Side-chain changes in a minibinder against a bdelloid dienelactone hydrolase domain

The target is a dienelactone hydrolase domain-containing protein from Bdelloidea.

Target sequence: MSFDVVIGFCYGAKIAVYLITHEELTSTIKAAIVAHPAFLTKEEATQIKRPTLFLCAETDHTFSPELEEYYKKELTTTGFGTFIKYPGTVHGFVTRPDGSQQSNEQSEKAKQDAIEYFKKNI

Starting binder sequence: MKQFDFIFKRKGKEVQTTIEYDEETNKVKVKVIVRDPKGKILFAFEDEGDAEEIKDELRVVKEIMPEVSEEFEILSDALDKAIKFLQ

Predicted complex (target, then binder):
């Protein structure tokens, strides 16, 4: 069984993007999951060369609507980006939902979406 | 700074794990790389944050990638020891 992937949450998503944007690692990684990322810049959007799923909180100051839209534009053009936004969620919702029914349900949905994404891209 | 490194092999895979604690910032850094016998990276996870945040992330990785669940259980147990030592 083989799975050439990286996964990152929040700051770890910044690290995951670093890992998939450096040439020595790109040839071995087939796909990435990036959840409610923090500290991304516009520069990184143009450097992603592998299928990447972005699990986005509805409200997230660390991945602003403006930066998210920039990433969508760049990565739709290249075909590498898939973006899902989850209603009723805030930053961190995949690992630490806020306890509301909606946030808990969206957290479970995001994990399922990640599982399906890997099945399609591995 | 305290650092725990361990490497183990399971089912033809090599798992390299590093746990680092920075006493001045009170942050834990975790790195997991899984390789096949030829050294090809099969899986990577790396993050830094408070210990409880990282523990939650390890749990979610196990849910998303059951293929590494035993490896992450070992990592989670090691992190629990580090958390108790740090508190």
């Amino acid at each position: 069984m083989s799975f050439d992937v990286v996964i990152g949450f929040c700051y770890g998503a910044k690290i995951a993007v670093y890992l998939i944007t450096h040439e020595e690692l790109t040839s071995t990684i087939k796909a990435a999951i990036v959840a409610h990322p923090a500290f991304l810049t516009k520069e990184e959007a143009t450097q992603i060369k592998r299928p990447t799923l972005f699990l986005c909180a509805e409200t997230d100051h660390t991945f602003s609507p403006e930066l998210e839209e920039y990433y969508k534009k760049e990565l739709t053009t290249t075909g590498f980006g898939t973006f899902i936004k989850y209603p009723g969620t805030v930053h961190g919702f995949v690992t630490r939902p806020d306890g509301s029914q909606q946030s808990n349900e969206q957290s479970e949905k995001a994990k399922q979406d990640a599982i399906e994404y890997f099945k399609k891209n591995i | 700074m305290k650092q725990f490194d361990f490497i183990f092999k399971r089912k033809g895979k090599e798992v390299q794990t590093t746990i680092e604690y920075d006493e001045e910032t009170n942050k834990v850094k975790v790195k997991v790389i899984v390789r096949d016998p030829k050294g090809k990276i099969l899986f990577a996870f790396e993050d830094e944050g408070d210990a409880e945040e990282i523990k939650d992330e390890l749990r979610v990785v196990k849910e998303i990638m059951p293929e590494v669940s035993e490896e992450f259980e070992i990592l989670s147990d090691a992190l629990d020891k580090a958390i108790k030592f740090l508190q």

The structures here are computed, not measured, so read every effect on binding as a prediction.

The first trial, E46W, yields a binder predicted to hold the target about as well as the starting design. Glu46, on the binder's fourth strand, rests against the target's Ile15. Tryptophan keeps that contact and reaches Leu19 as well, but the extra hydrophobic surface brings no clear benefit, and Glu46 stays.

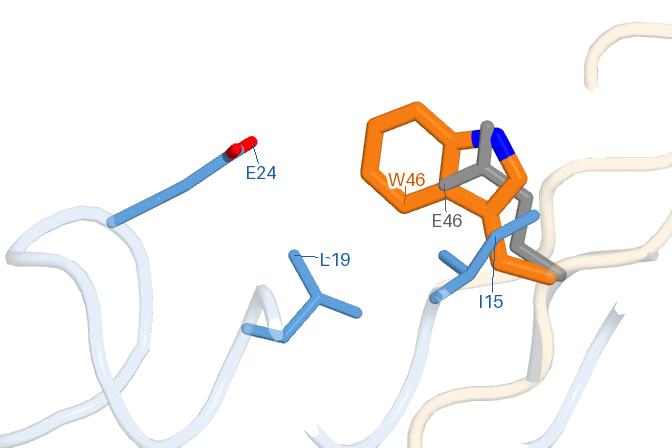
E46W beside the target's Ile15, Leu19 and Glu24, with the old side chain gray, the new one orange and target residues blue. The close-ups each come from a single predicted structure, whose polar contacts are dashed; the text goes by what most predictions agree on, which may be fewer bonds.

Next, I64L matches the starting design in predicted binding. Ile64, on the binder's first helix, lies against the target's Lys111, Ala114, Ile115 and Phe118. Leucine keeps Lys111 and Ala114 but lets go of the others. The site seems to tolerate a differently branched hydrophobic residue, and the change is not kept.

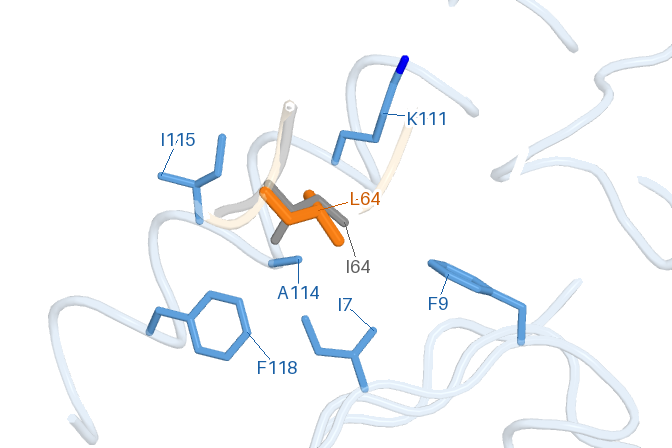
I64L with the target's Lys111, Ala114, Ile115 and Phe118.

With D47N, predicted binding improves greatly, and this becomes the best design so far. On the fourth strand, both Asp47 and Asn47 sit against the target's Gly12 and hydrogen bond to its backbone. My inference is that a neutral amide is cheaper to bury there than a carboxylate, and it can donate hydrogen bonds as well as accept them.

Contacts also shift farther away. The binder's Glu67 and Val68 meet the target's Ile115, and Val68 reaches Phe118, while the binder's Met65 leaves the target's Phe3. The binder's Arg59 gives up a hydrogen bond to the target's Thr95 backbone but also escapes the like charge of Lys111. These shifts may share in the gain.

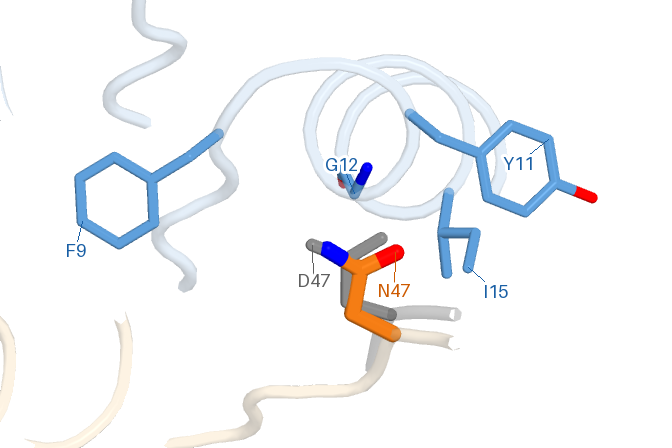
D47N with the target's Phe9, Tyr11, Gly12 and Ile15.

I'd call E67Y, made on the Asn47 design, neutral for predicted binding. Glutamate and tyrosine at this first-helix position both touch the target's Ile115, and the ring finds no further partner. The binder's Phe72 picks up the target's Val5 without apparent benefit, so Glu67 remains.

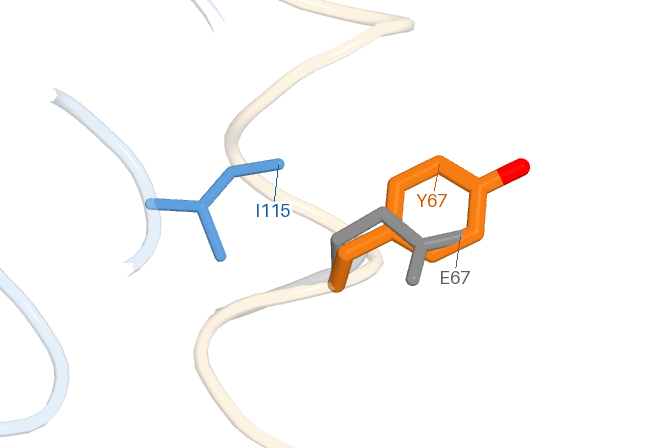
E67Y beside the target's Ile115.

Applying E48Y gives a binder predicted to be equivalent to the best design so far. Glu48, on the fourth strand, leans on the target's Tyr11, and tyrosine does the same. Pairing aromatic rings here evidently adds little, and the change is dropped.

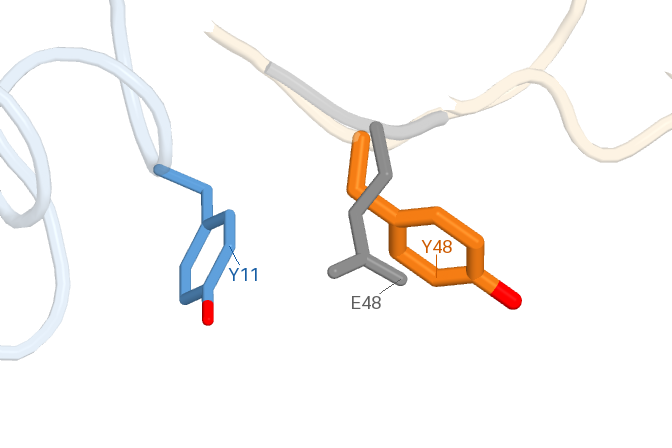
E48Y beside the target's Tyr11.

E57D outperforms the best design so far in predicted binding and takes its place. Glu57, on the first helix, touches the target's Phe9 and Thr95, whereas aspartate touches only Phe9. Losing a contact does not explain a gain, but the shorter side chain may fit a tight space more comfortably while keeping the charge. The trials that follow start from the design carrying Asn47 and Asp57.

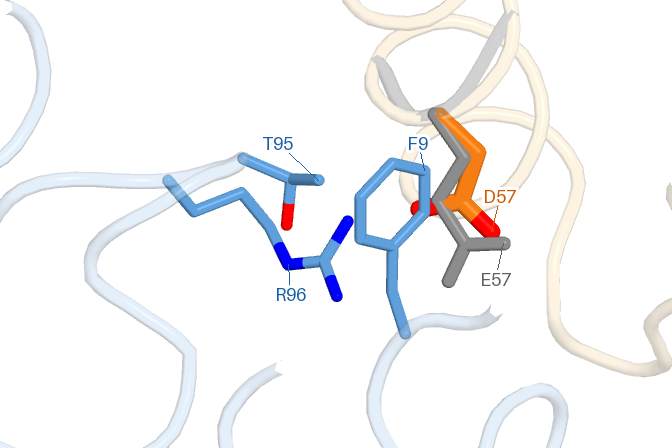
E57D with the target's Phe9, Thr95 and Arg96.

For D57M, predicted binding is greatly weakened. Asp57 sits against the target's Phe9, which might seem to invite methionine, yet the variant cannot be placed reliably on the target, so its contacts are unknown. Since glutamate works and aspartate works better, I suspect that both negative charge and short length matter, perhaps because the target's Arg96 is nearby. Asp57 stays.

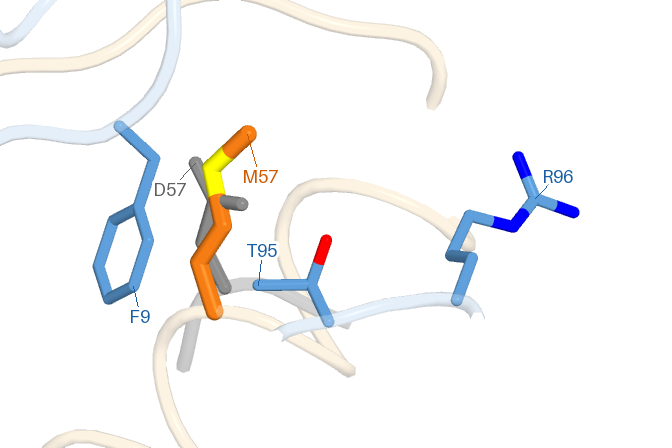
D57M with the target's Phe9, Thr95 and Arg96.

I'd call V68D a loser for predicted binding. Val68, on the first helix, nestles against the target's Ile115 and Phe118, while aspartate leaves them and only grazes Met1. A carboxylate is probably unwelcome on that hydrophobic patch. The interface rearranges too, gaining some contacts but losing the salt bridge from the binder's Lys40 to the target's Asp4. Valine is retained.

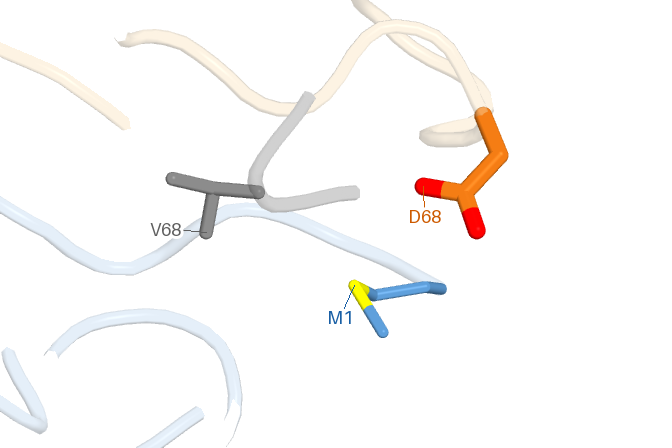
V68D near the target's Met1, with the old binder overlaid on the new pose.

E67A yields a binder predicted to be on a par with the best design so far. Even alanine keeps the contact that Glu67 makes with the target's Ile115. With glutamate, tyrosine and alanine behaving alike, the outer part of this side chain seems to contribute little. The design stays as it is.

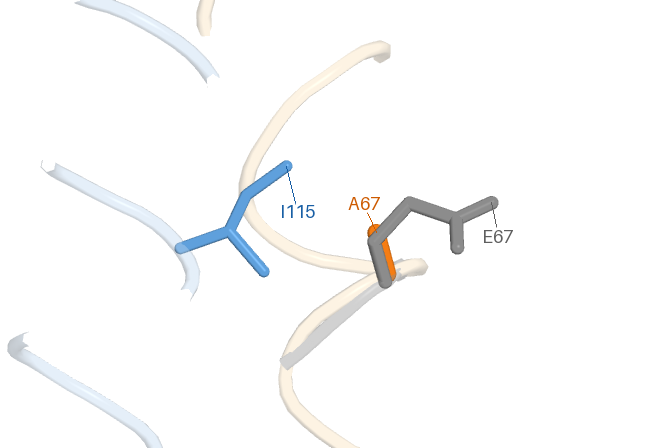
E67A beside the target's Ile115.

E71Y falls far below the best design so far in predicted binding. Glu71, on the binder's second helix, only brushes the target's Met1, while tyrosine settles against Phe3. Meanwhile the binder's Phe43 and Phe45 lose the target's Ile7, and the binder's Ile64 trades Ile115 for Ile7. The binder's Arg59 returns to the target's Thr95 backbone, close to Lys111. The new ring may win its contact by pulling the binder out of a better seating, and it is not kept.

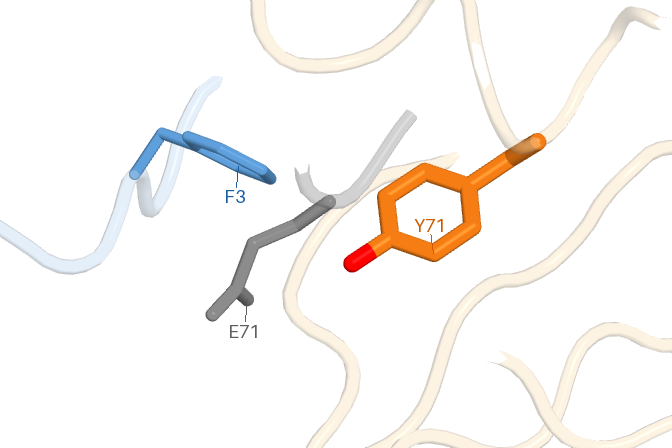
E71Y beside the target's Phe3, with the old binder overlaid on the new pose.

With V60T, predicted binding is essentially unchanged. Val60, on the first helix, fits among the target's Phe9, Thr95 and Lys111, and threonine keeps them all. The side chains have nearly the same shape, which seems to count for more than the added hydroxyl. Val60 remains.

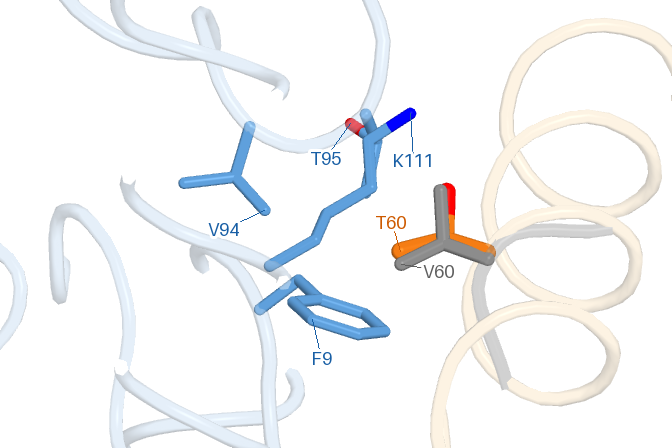
V60T with the target's Phe9, Val94, Thr95 and Lys111.

I'd call S69V a heavy loser for predicted binding. Ser69, in the loop between the binder's first and second helices, touches the target's Phe3, but valine makes no lasting contact with the target. The binder's Phe45 also loses the target's Ile7, and the binder's Ile64 and Glu67 lose Ile115. A branched side chain may distort this short turn and shift the helices it joins. Serine stays.

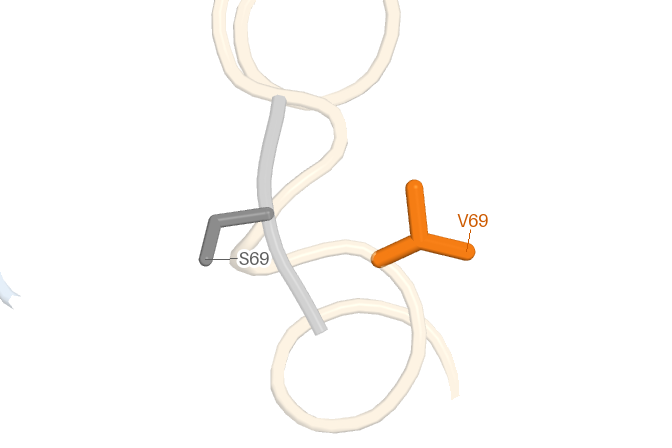
S69V with the old binder overlaid on the new pose, and no target residue near enough to draw.

Applied to the best design so far, F72V yields a far looser binder in the prediction. Phe72, on the second helix, meets the target's Phe3, and valine seems too short to maintain any hold on the target. The binder's Phe43 and Phe45 lose the target's Val5 and Ile7, respectively. As with E71Y and S69V, the binder's Arg59 moves back toward the target's Thr95 and Lys111, which may be a sign of poorer seating. The change is discarded.

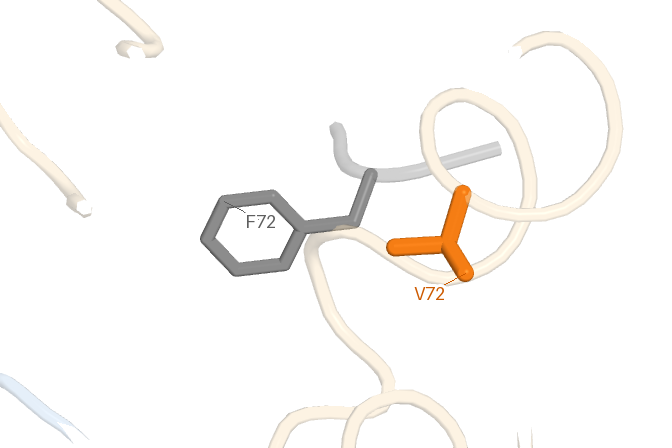
F72V with the old binder overlaid on the new pose, and no target residue near enough to draw.

E48D is predicted to match the best design so far. Aspartate rests on the target's Tyr11 just as glutamate and tyrosine do, suggesting that this strand position is undemanding about length and charge. Glu48 is left in place.

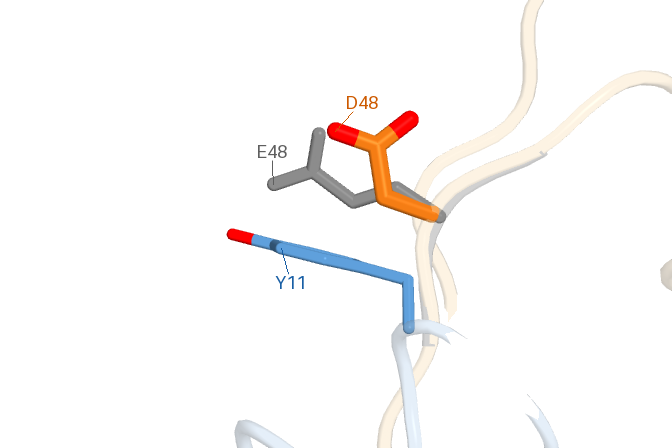
E48D beside the target's Tyr11.

For F72W, predicted binding is weakened, though less than with valine. Tryptophan preserves Phe72's contact with the target's Phe3, while the binder's Ile64 slides from the target's Ala114 toward Phe118. The contacts alone hardly explain the loss, but the larger ring may crowd a site that phenylalanine fills well. Phe72 is retained.

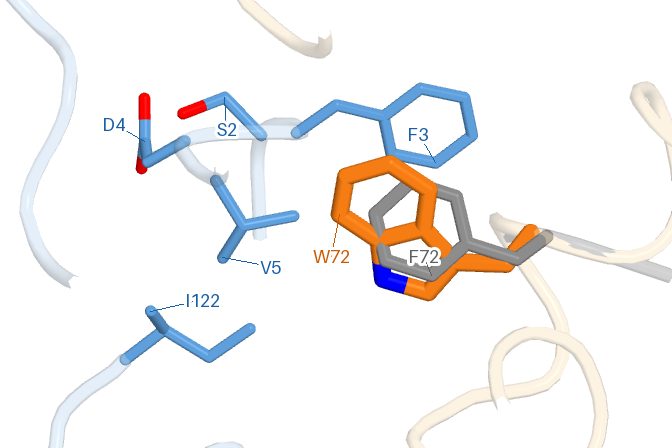
F72W with the target's Ser2, Phe3, Asp4, Val5 and Ile122.

I'd call I64R a major loss for predicted binding. In the best design so far, Ile64 lies against the target's Lys111, Ala114 and Ile115, and with arginine no dependable complex emerges. Given that leucine was tolerated earlier, the likely trouble is a long, positively charged side chain in a largely hydrophobic site beside a lysine. Isoleucine stays.

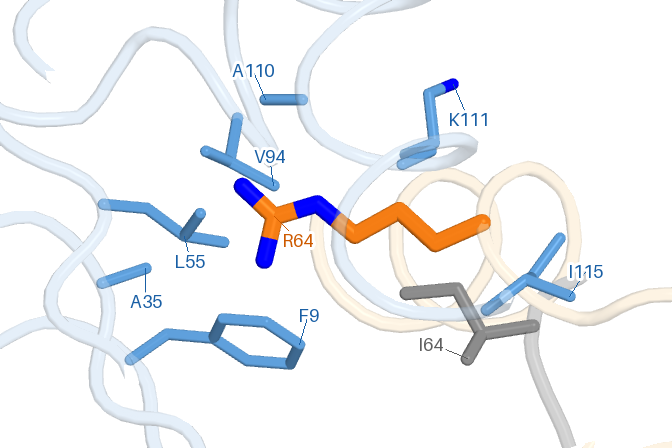
I64R with the target's Phe9, Val94, Ala110, Lys111 and Ile115, the variant overlaid on the earlier design's pose.

K40R yields a binder predicted to be equivalent to the best design so far. Lys40, in the loop before the fourth strand, forms a salt bridge with the target's Asp4. Arginine preserves it and also touches Ser2. Either positive residue seems to serve, and the change is not carried forward.

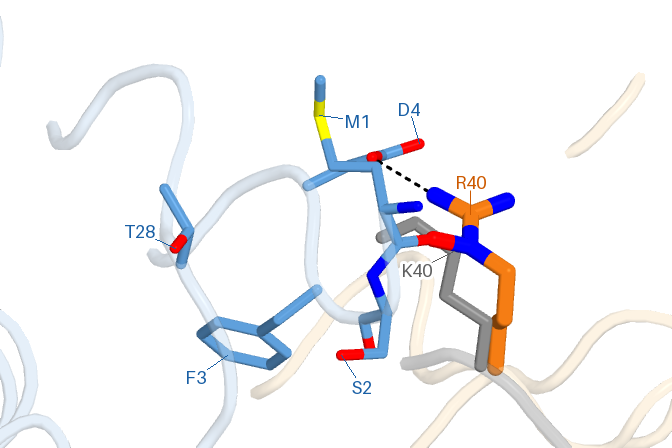
K40R with the target's Met1, Ser2, Phe3, Asp4 and Thr28.

The best design overall carries D47N and E57D. It is predicted to bind far better than the starting design, with a confidently modeled interface.

Final binder sequence: MKQFDFIFKRKGKEVQTTIEYDEETNKVKVKVIVRDPKGKILFAFENEGDAEEIKDDLRVVKEIMPEVSEEFEILSDALDKAIKFLQ

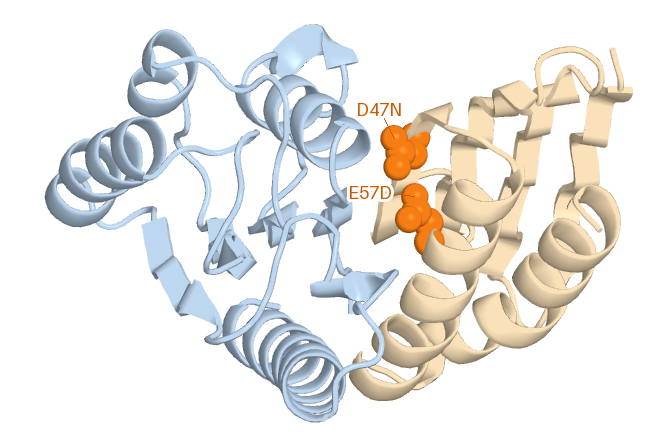
The whole final complex, with the target pale blue, the binder pale orange and the side chains changed from the start as orange spheres.

For this target, the predictions favor a binder strand that pairs with the target's own, through backbone hydrogen bonds from binder Leu42 and Ala44 to target Val5 and Ile7. The binder's Phe43 and Phe45 cover the target's Val5, Ile7 and Phe9, though neither was varied. At binder position 47 the preference is for neutral asparagine, which in the final model hydrogen bonds to the backbone of the target's Phe9 and Gly12.

Along the binder's first helix, the predictions favor a short acid at 57, valine or threonine at 60, isoleucine or leucine at 64, and valine at 68, facing the target surface that runs from Phe9 and Thr95 to Ile115 and Phe118. Beyond it, a small serine at 69 and phenylalanine at 72 suit the target's Phe3. Salt bridges flank the interface, from lysine or arginine at binder position 40 to the target's Asp4, and from the binder's untested Asp56 and Glu63 to the target's Arg96 and Lys111.

Binder positions 46, 48 and 67 look permissive, with nothing gained from aromatic rings. The predictions argue against methionine at 57, charge at 64 or 68, valine at 69, tyrosine at 71, and either shrinking or enlarging Phe72.